Scientist: The target is a phasin protein from Ferrovum sp. PN-J185, or possibly one domain of it: MTFTNNNDKNTQSISMEQLNAIWMPFWTLSSNLFNVQKEYATDRLDHIKKNTDHLTDKVVKSIENHQPIQAQEVVQFFLQQQSHLMALNVATWRKYEELITAFYTNMQHSSAHQVTTIAKTTT

The starting design is a 69-residue minibinder: DEDDFEILLEILDQFRENLEELIEAFEKVDKEGGDEEDIEEIEEKLEISFSKFFFEFFIFLEIREKKKR

Here is the predicted structure of the unmutated complex.
């Protein structure tokens, strides 16, 4: 007959539930940071693809209309793309900052709760 | 000149093919799972592909405009 497990409620060892609760905010932060990275990559790729398709259409129309595209127009097109990508970078950094700030705030509240709990039990 | 524009379209089409491959690679990472290194590799390949494309396309177009003067 196999023994019942020894990790029952009155042991002094850390339970899997307690360990998971300690590490859950770290896994949540890691997952959210990864999702922001994926959103950034998607938005960046989609924007570059869309602009490249528009540039392709301009080149085709230039051939059809016998009107050469000016280099200045191409430069403006790429500068506008870079401006949008810079704005995306700023927005993404703001999302990272918000996630990290929320993580620290949550950790501070958890630490204060644990200290209060310990003080109550030691009276 | 039409032959010159065919070269520009070929440069552009190569970059579009590279973009499609990167988009498909990202969709595979997102759908099937992956990590930060997989996404960072895709972004690095994008930077390399874009730098090559921008150099070829813009410089070729600038040389042609100066030549027509």
């Amino acid at each position: 007959m196999t023994f019942t497990n020894n990790n029952d409620k009155n042991t002094q060892s850390i339970s899997m539930e307690q360990l998971n609760a300690i590490w859950m905010p770290f896994w949540t932060l890691s997952s959210n940071l990864f999702n922001v990275q994926k959103e950034y990559a998607t938005d960046r790729l989609d924007h570059i693809k869309k602009n490249t398709d528009h540039l392709t259409d301009k080149v085709v129309k230039s051939i059809e209309n016998h009107q050469p595209i000016q280099a200045q127009e191409v430069v403006q097109f790429f500068l506008q793309q870079q401006s949008h990508l810079m704005a995306l970078n700023v927005a993404t950094w703001r999302k990272y900052e918000e996630l990290i700030t929320a993580f620290y705030t949550n950790m501070q509240h958890s630490s204060a709760h644990q200290v209060t709990t310990i003080a109550k039990t030691t009276t | 000149d039409e032959d010159d524009f065919e070269i520009l379209l070929e440069i552009l089409d190569q970059f579009r093919e590279n973009l499609e491959e990167l988009i498909e690679a990202f969709e595979k990472v997102d759908k099937e799972g992956g990590d930060e290194e997989d996404i960072e590799e895709i972004e690095e390949k994008l930077e390399i592909s874009f730098s090559k494309f921008f150099f070829e396309f813009f410089i070729f177009l600038e040389i042609r405009e100066k030549k027509k003067r």

How does it sit?

Colleague: It forms two helices joined by a loop, with no reliable placement on the target. All structures and binding verdicts here come from computation, not measurement. Each mutant alters the binder and is compared with the incumbent, the best design so far.

Scientist: What's the effect of L9F, R16V, G34D and K68F on binding?

Colleague: Negative, by prediction. The substitutions span both helices and the loop, but neither design docks convincingly, so no contact explains the drop.

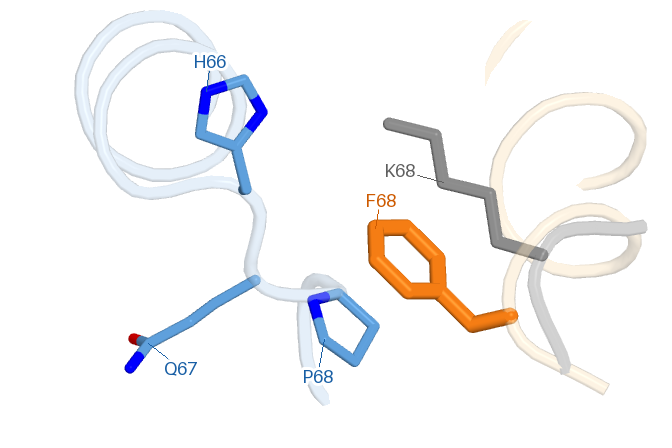
K68F near target H66, Q67 and P68, with the old binder laid onto the new pose; old side chains are gray, new ones orange and target residues blue. The close-ups each come from a single predicted structure, whose polar contacts are dashed; a bond that most other predictions lack is treated as absent in the text.

Scientist: Does F15R do anything to binding at all?

Colleague: Yes, it's predicted to weaken it. A charge replaces an aromatic ring in the first helix, which could cost hydrophobic packing, though there's no dependable pose to check.

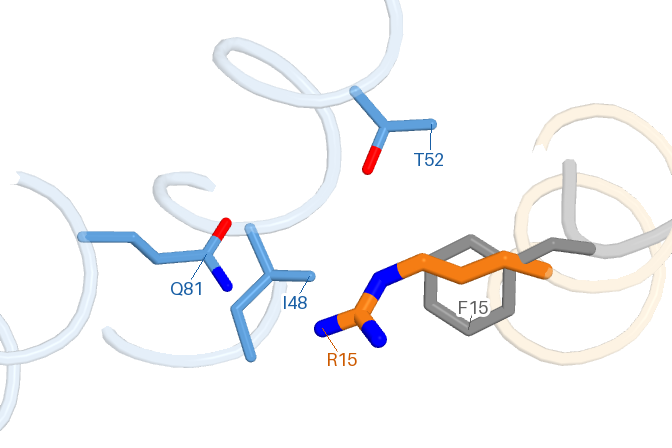
F15R with target I48, T52 and Q81.

Scientist: How's binding affected by E20A?

Colleague: It isn't, really, in the prediction. Removing this acid from the first helix leaves the binder just as unsettled, and the start remains the incumbent.

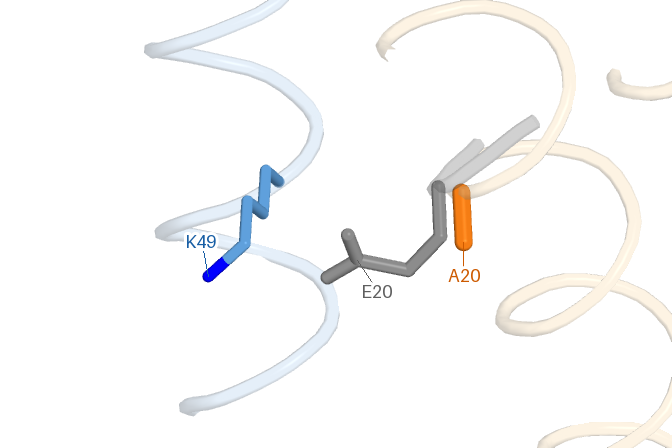
E20A with target K49.

Scientist: What's the effect of L12T?

Colleague: Negative, as modelled. Threonine is smaller, more polar and less comfortable in a helix than leucine. Any of that might matter, but the placement remains uncertain.

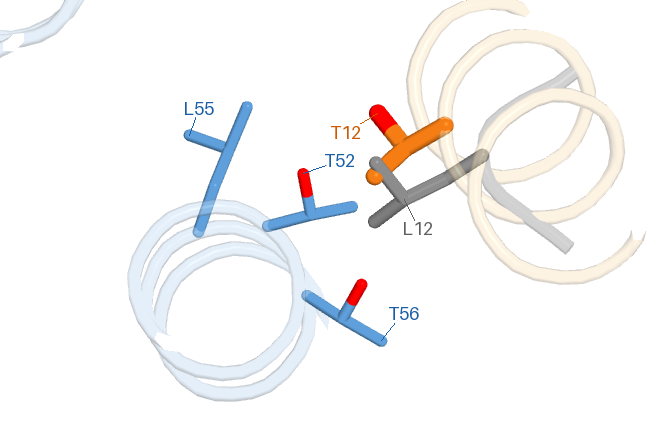
L12T with target T52, L55 and T56.

Scientist: Do L12Y, L19S, I39D and F57Q together do anything?

Colleague: Yes, they weaken predicted binding. Hydrophobic side chains on both helices give way to more polar ones. With no trustworthy pose, I can't single one out.

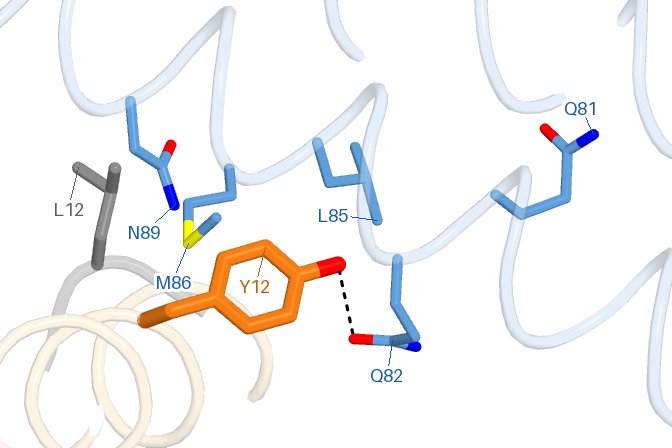
L12Y near target Q81, Q82, L85, M86 and N89, with the old binder laid onto the new pose.

Scientist: How's binding affected by L46Q with K68N?

Colleague: Negatively, the prediction says. The second helix trades a leucine and a lysine for neutral amides, and still no clear interface appears.

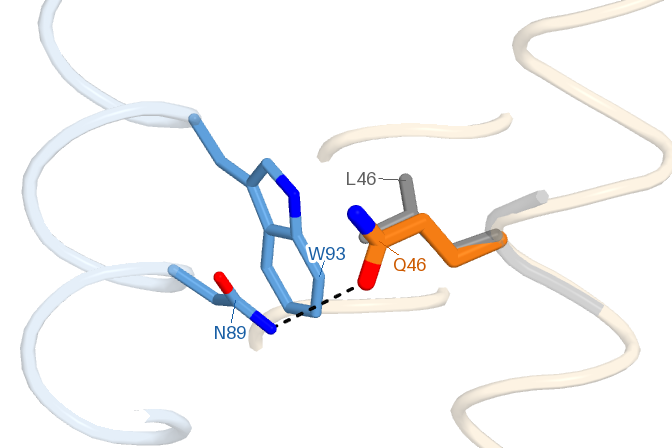
L46Q near target N89 and W93, with the old binder laid onto the new pose.

Scientist: What's the effect of F57W with E65W?

Colleague: The computed effect is negative. Tryptophans give the second helix more aromatic surface, but that bulk doesn't settle it onto the target.

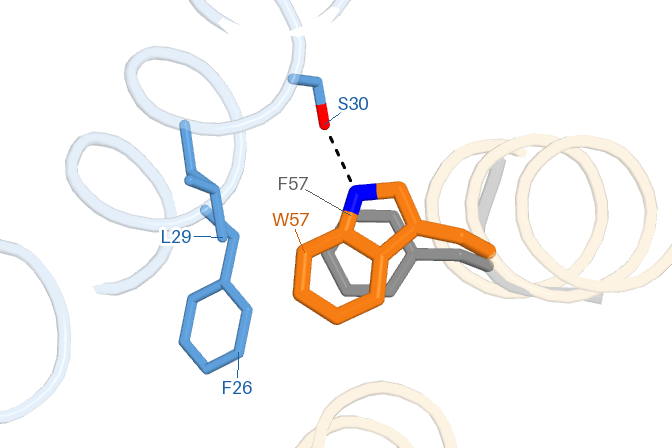
F57W near target F26, L29 and S30, with the old binder laid onto the new pose.

Scientist: Do L12F, E47D, F53Y and E65F change anything?

Colleague: Yes, they're expected to weaken binding. The pose stays unresolved, so contacts offer no reason, and the start is still the incumbent.

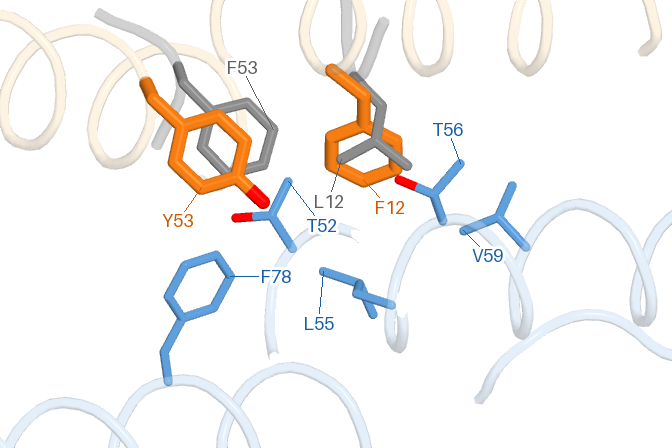
L12F and F53Y with target T52, L55, T56, V59 and F78.

Scientist: How's binding affected by E36K with E47D?

Colleague: Positively, with a large predicted gain, and a credible pose emerges. Both sit in the binder's second helix. K36 makes a backbone hydrogen bond to target Q37, and D47 forms a salt bridge with target R44. Reversing a charge in an acidic stretch may ease repulsion, while the shorter acid may suit that arginine's position. D47 also appeared in the previous, poorer mutant, so it's no guarantee, and neither substitution is tested alone. This pair becomes the incumbent.

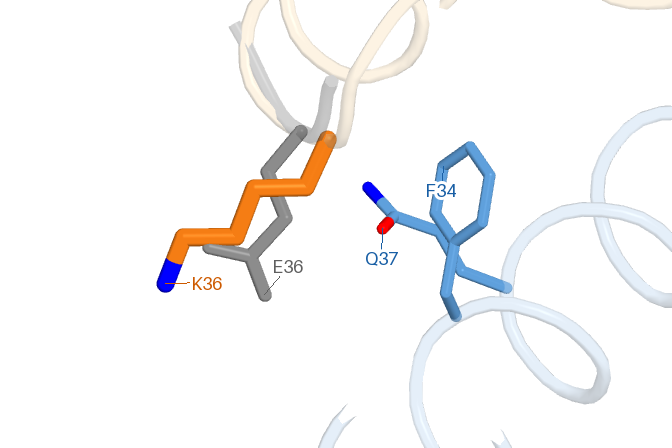
E36K with target F34 and Q37.

Scientist: What's the effect of E20L, D30E, F53Q and F54D?

Colleague: Strongly negative in the prediction, and the pose dissolves. In the incumbent, E20 pairs with target K49 and D30 with target K38, while F53 rests against target F77 and F78, and F54 against that same F78. The mutant removes one acid, lengthens the other and puts polar groups beside an aromatic patch. Any of these could contribute.

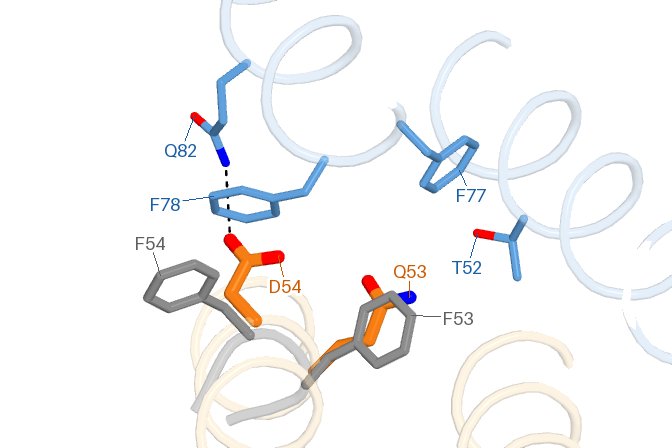
F53Q and F54D with target T52, F77, F78 and Q82.

Scientist: Does F5L with E20K do anything?

Colleague: Yes, it sharply weakens modelled binding. Binder F5 covers target S62, I63 and P68, and leucine no longer reaches the proline. K20 loses the salt bridge to target K49 and puts like charges near each other. Binder F53 also slips off target F77. Charge repulsion is plausible, but it isn't separated from the lost packing.

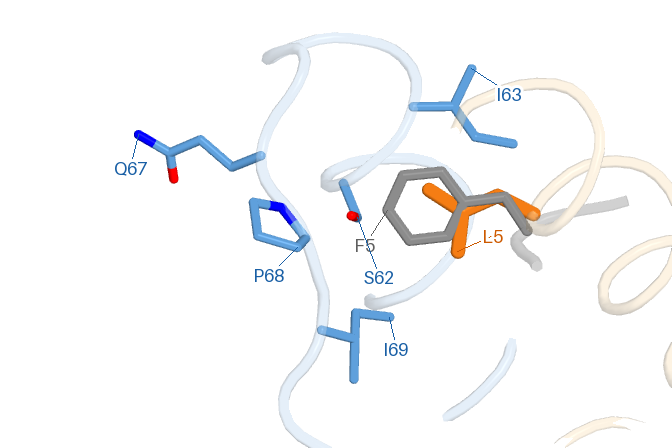
F5L with target S62, I63, Q67, P68 and I69.

Scientist: How's binding affected by R64Q?

Colleague: Hardly at all, by prediction. The arginine, late in the second helix, only grazes target I69 and A71, and glutamine makes no lasting contact. Little seems to be at stake, and the incumbent stays.

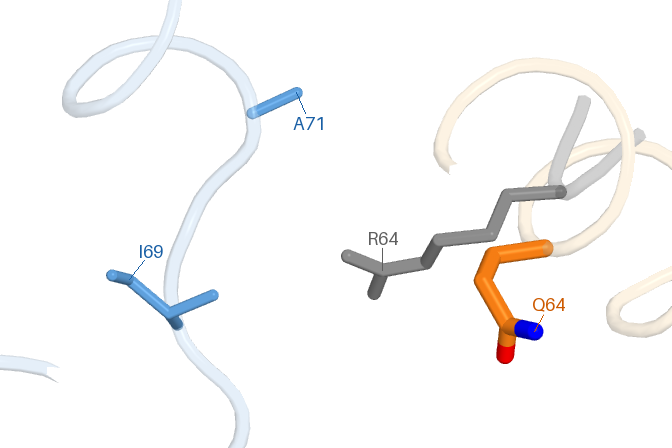
R64Q with target I69 and A71.

Scientist: What's the effect of I39K?

Colleague: Very negative, as computed. Binder I39 nestles against target F34, Q37 and K38, and with lysine there the pose is no longer reliable. This lone substitution suggests the spot wants a nonpolar side chain, since a positive charge would sit poorly between an aromatic ring and another lysine.

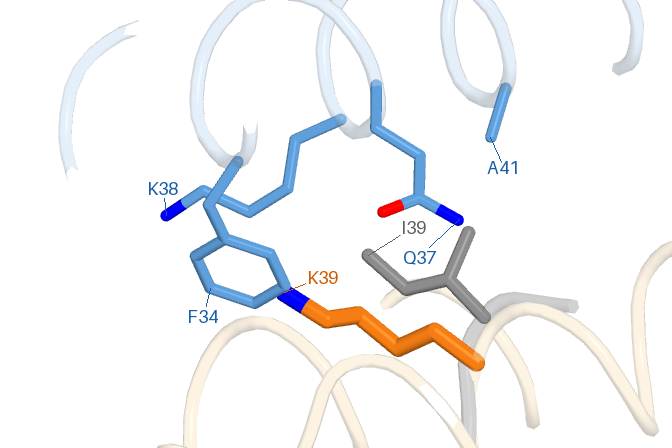
I39K with target F34, Q37, K38 and A41, the mutant laid onto the earlier design's pose.

Scientist: Does L19M with E20D do anything?

Colleague: Yes, predicted binding weakens. Methionine keeps the leucine's contacts with target I48 and K49 and adds target L45, while D20 preserves the salt bridge to that lysine. Elsewhere, binder L61 meets target V74, and binder F53 leaves target F77. The helices may shift unfavorably, but the contacts don't clearly explain the loss.

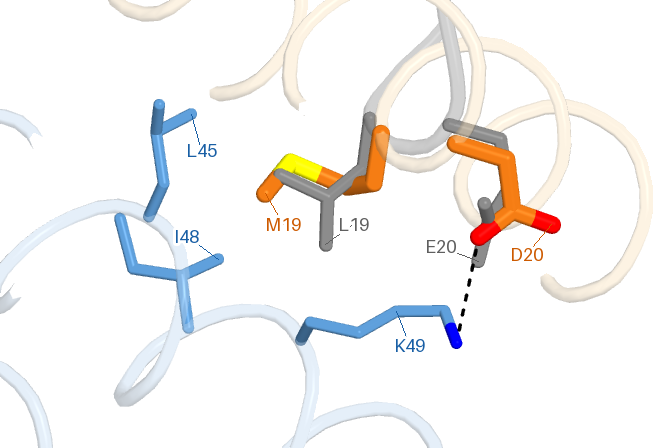
L19M and E20D with target L45, I48 and K49.

Scientist: How's binding affected by E43L?

Colleague: Positively, according to the prediction. The glutamate, in the second helix, lies against target Y40. Leucine keeps that contact and extends to target A41, and binder F50 picks up target I48. A tyrosine ring and an alanine make a largely nonpolar surface, which probably suits leucine better than a charge. L43 joins the incumbent.

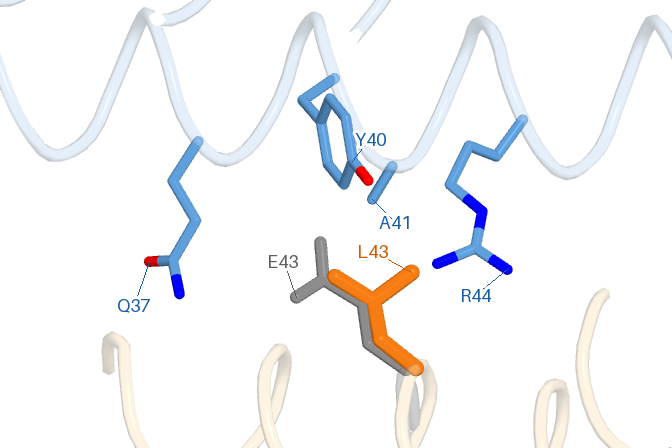
E43L with target Q37, Y40, A41 and R44.

Scientist: What's the effect of F5Q, G34F, L43I and R64E?

Colleague: Negative, as modelled. Q5 trades target S62 for I69, offering an amide to the largely hydrophobic surface around target I63 and P68. The binder's loop position 34 only brushes target F34 either way, I43 keeps the leucine's partners, and E64 loses the arginine's faint contacts. Binder E2 gains a hydrogen bond to target H66, but binder K36 loses its bond to target Q37. The blame can't be divided.

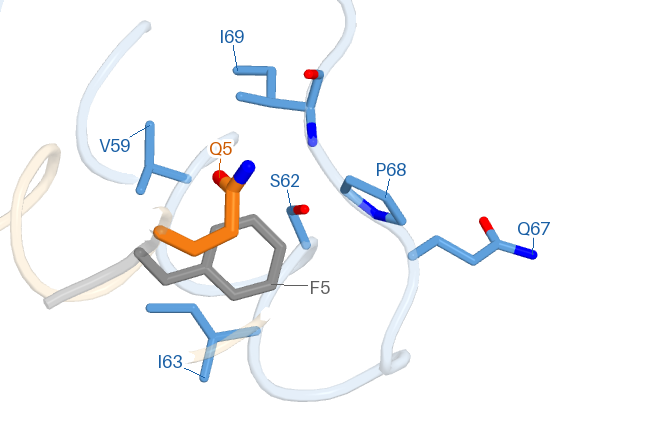
F5Q with target V59, S62, I63, Q67, P68 and I69.

Scientist: Does F54N with F57K do anything at all?

Colleague: Not really, it's predicted to be neutral. Both new side chains still lean on target F78, though position 57 lets go of target V74. Binder L9 also loses target I63, and binder F50 loses target F77. Apparently these two positions needn't be aromatic, but the incumbent stands.

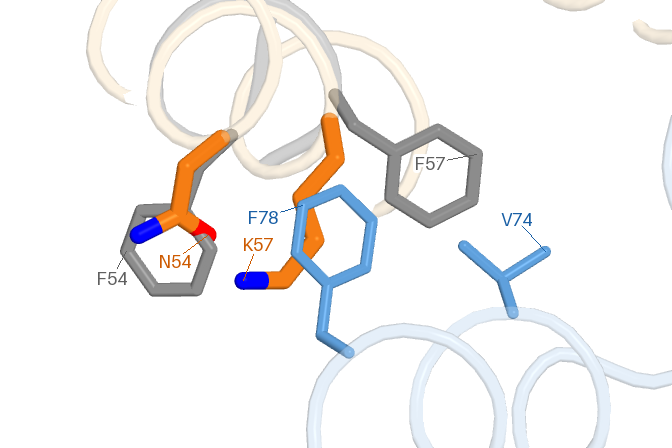
F54N and F57K with target V74 and F78.

Scientist: How's binding affected by E6L, I39V, F57I and F58T?

Colleague: Positively, in the prediction. V39 stays on target F34 and Q37 but releases target K38, and I57 keeps target F78 but not V74. Positions 6 and 58 have no stable partner before or after. Binder L46 gains target L45, while binder L9 loses target I63 and binder F50 loses target F77. Smaller nonpolar side chains may let the second helix seat better, though the contacts leave that open. All four enter the incumbent.

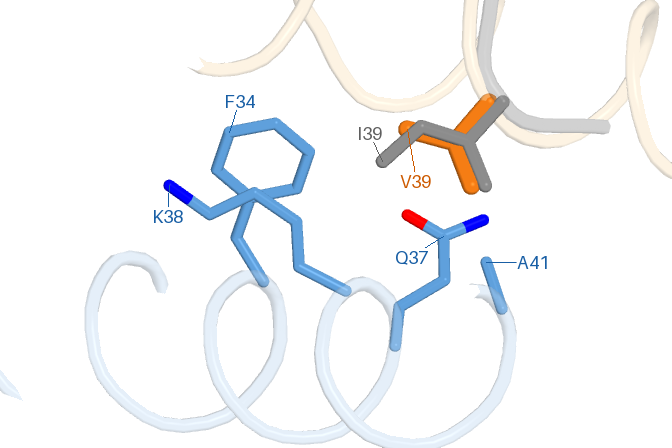
I39V with target F34, Q37, K38 and A41.

Scientist: What's the effect of F26I with K36M?

Colleague: Neutral, as computed. In the first helix, I26 holds target A41 and L45 but gives up the ring's reach to target K38 and T42. M36 exchanges the hydrogen bond for packing along target L33, F34 and Q37. Binder L22 gains target L45, and binder V29 gains target F34 and K38. Gains and losses may cancel, and the incumbent is unchanged.

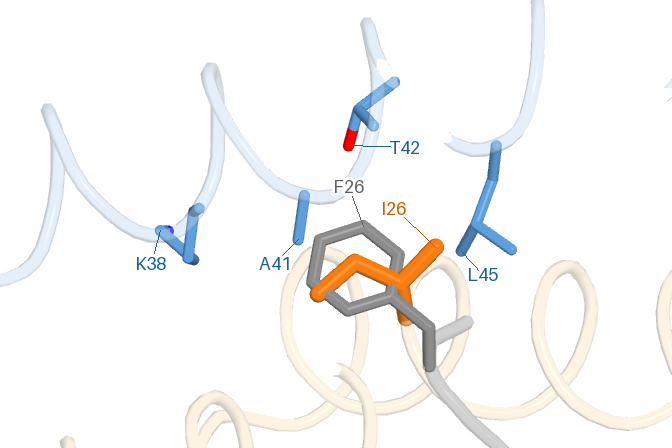
F26I with target K38, A41, T42 and L45.

Scientist: Which design comes out best overall?

Colleague: The one carrying E6L, E36K, I39V, E43L, E47D, F57I and F58T. It has a confidently modelled interface and far better predicted binding than the start: DEDDFLILLEILDQFRENLEELIEAFEKVDKEGGDKEDVEEILEKLDISFSKFFFEITIFLEIREKKKR

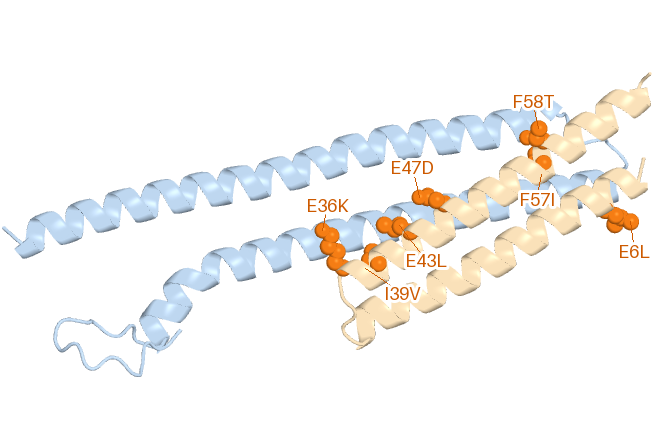
The whole final complex, with the target pale blue, the binder pale orange and side chains that differ from the start as orange spheres.

Scientist: So what does this target want from a binder?

Colleague: The predictions favor a long hydrophobic face edged with matching charges. On the binder's first helix, F5 covers target I63, P68 and I69, and L8, L9 and L12 gather around target V59. Binder F15, L19, I23 and F26 continue along the target from T52 back to K38. On the second helix, they favor a compact nonpolar residue at 39 against target F34, and leucines at 43 and 46 against target Y40 and I48 respectively. Binder F50 and F53 meet the aromatic patch around target F78, while positions 54 and 57 are more forgiving.

The favored design also pairs binder R16 with target D53, and binder E20, D30 and D47 with target K49, K38 and R44 respectively, though none of these bridges is tested alone in a settled pose.

The clearest thing to avoid is lysine at binder position 39. The predictions also discourage arginine at 15 and threonine at 12. With less certainty, because those substitutions came in groups, they count against lysine at 20 and giving up the rings at 5 and 53.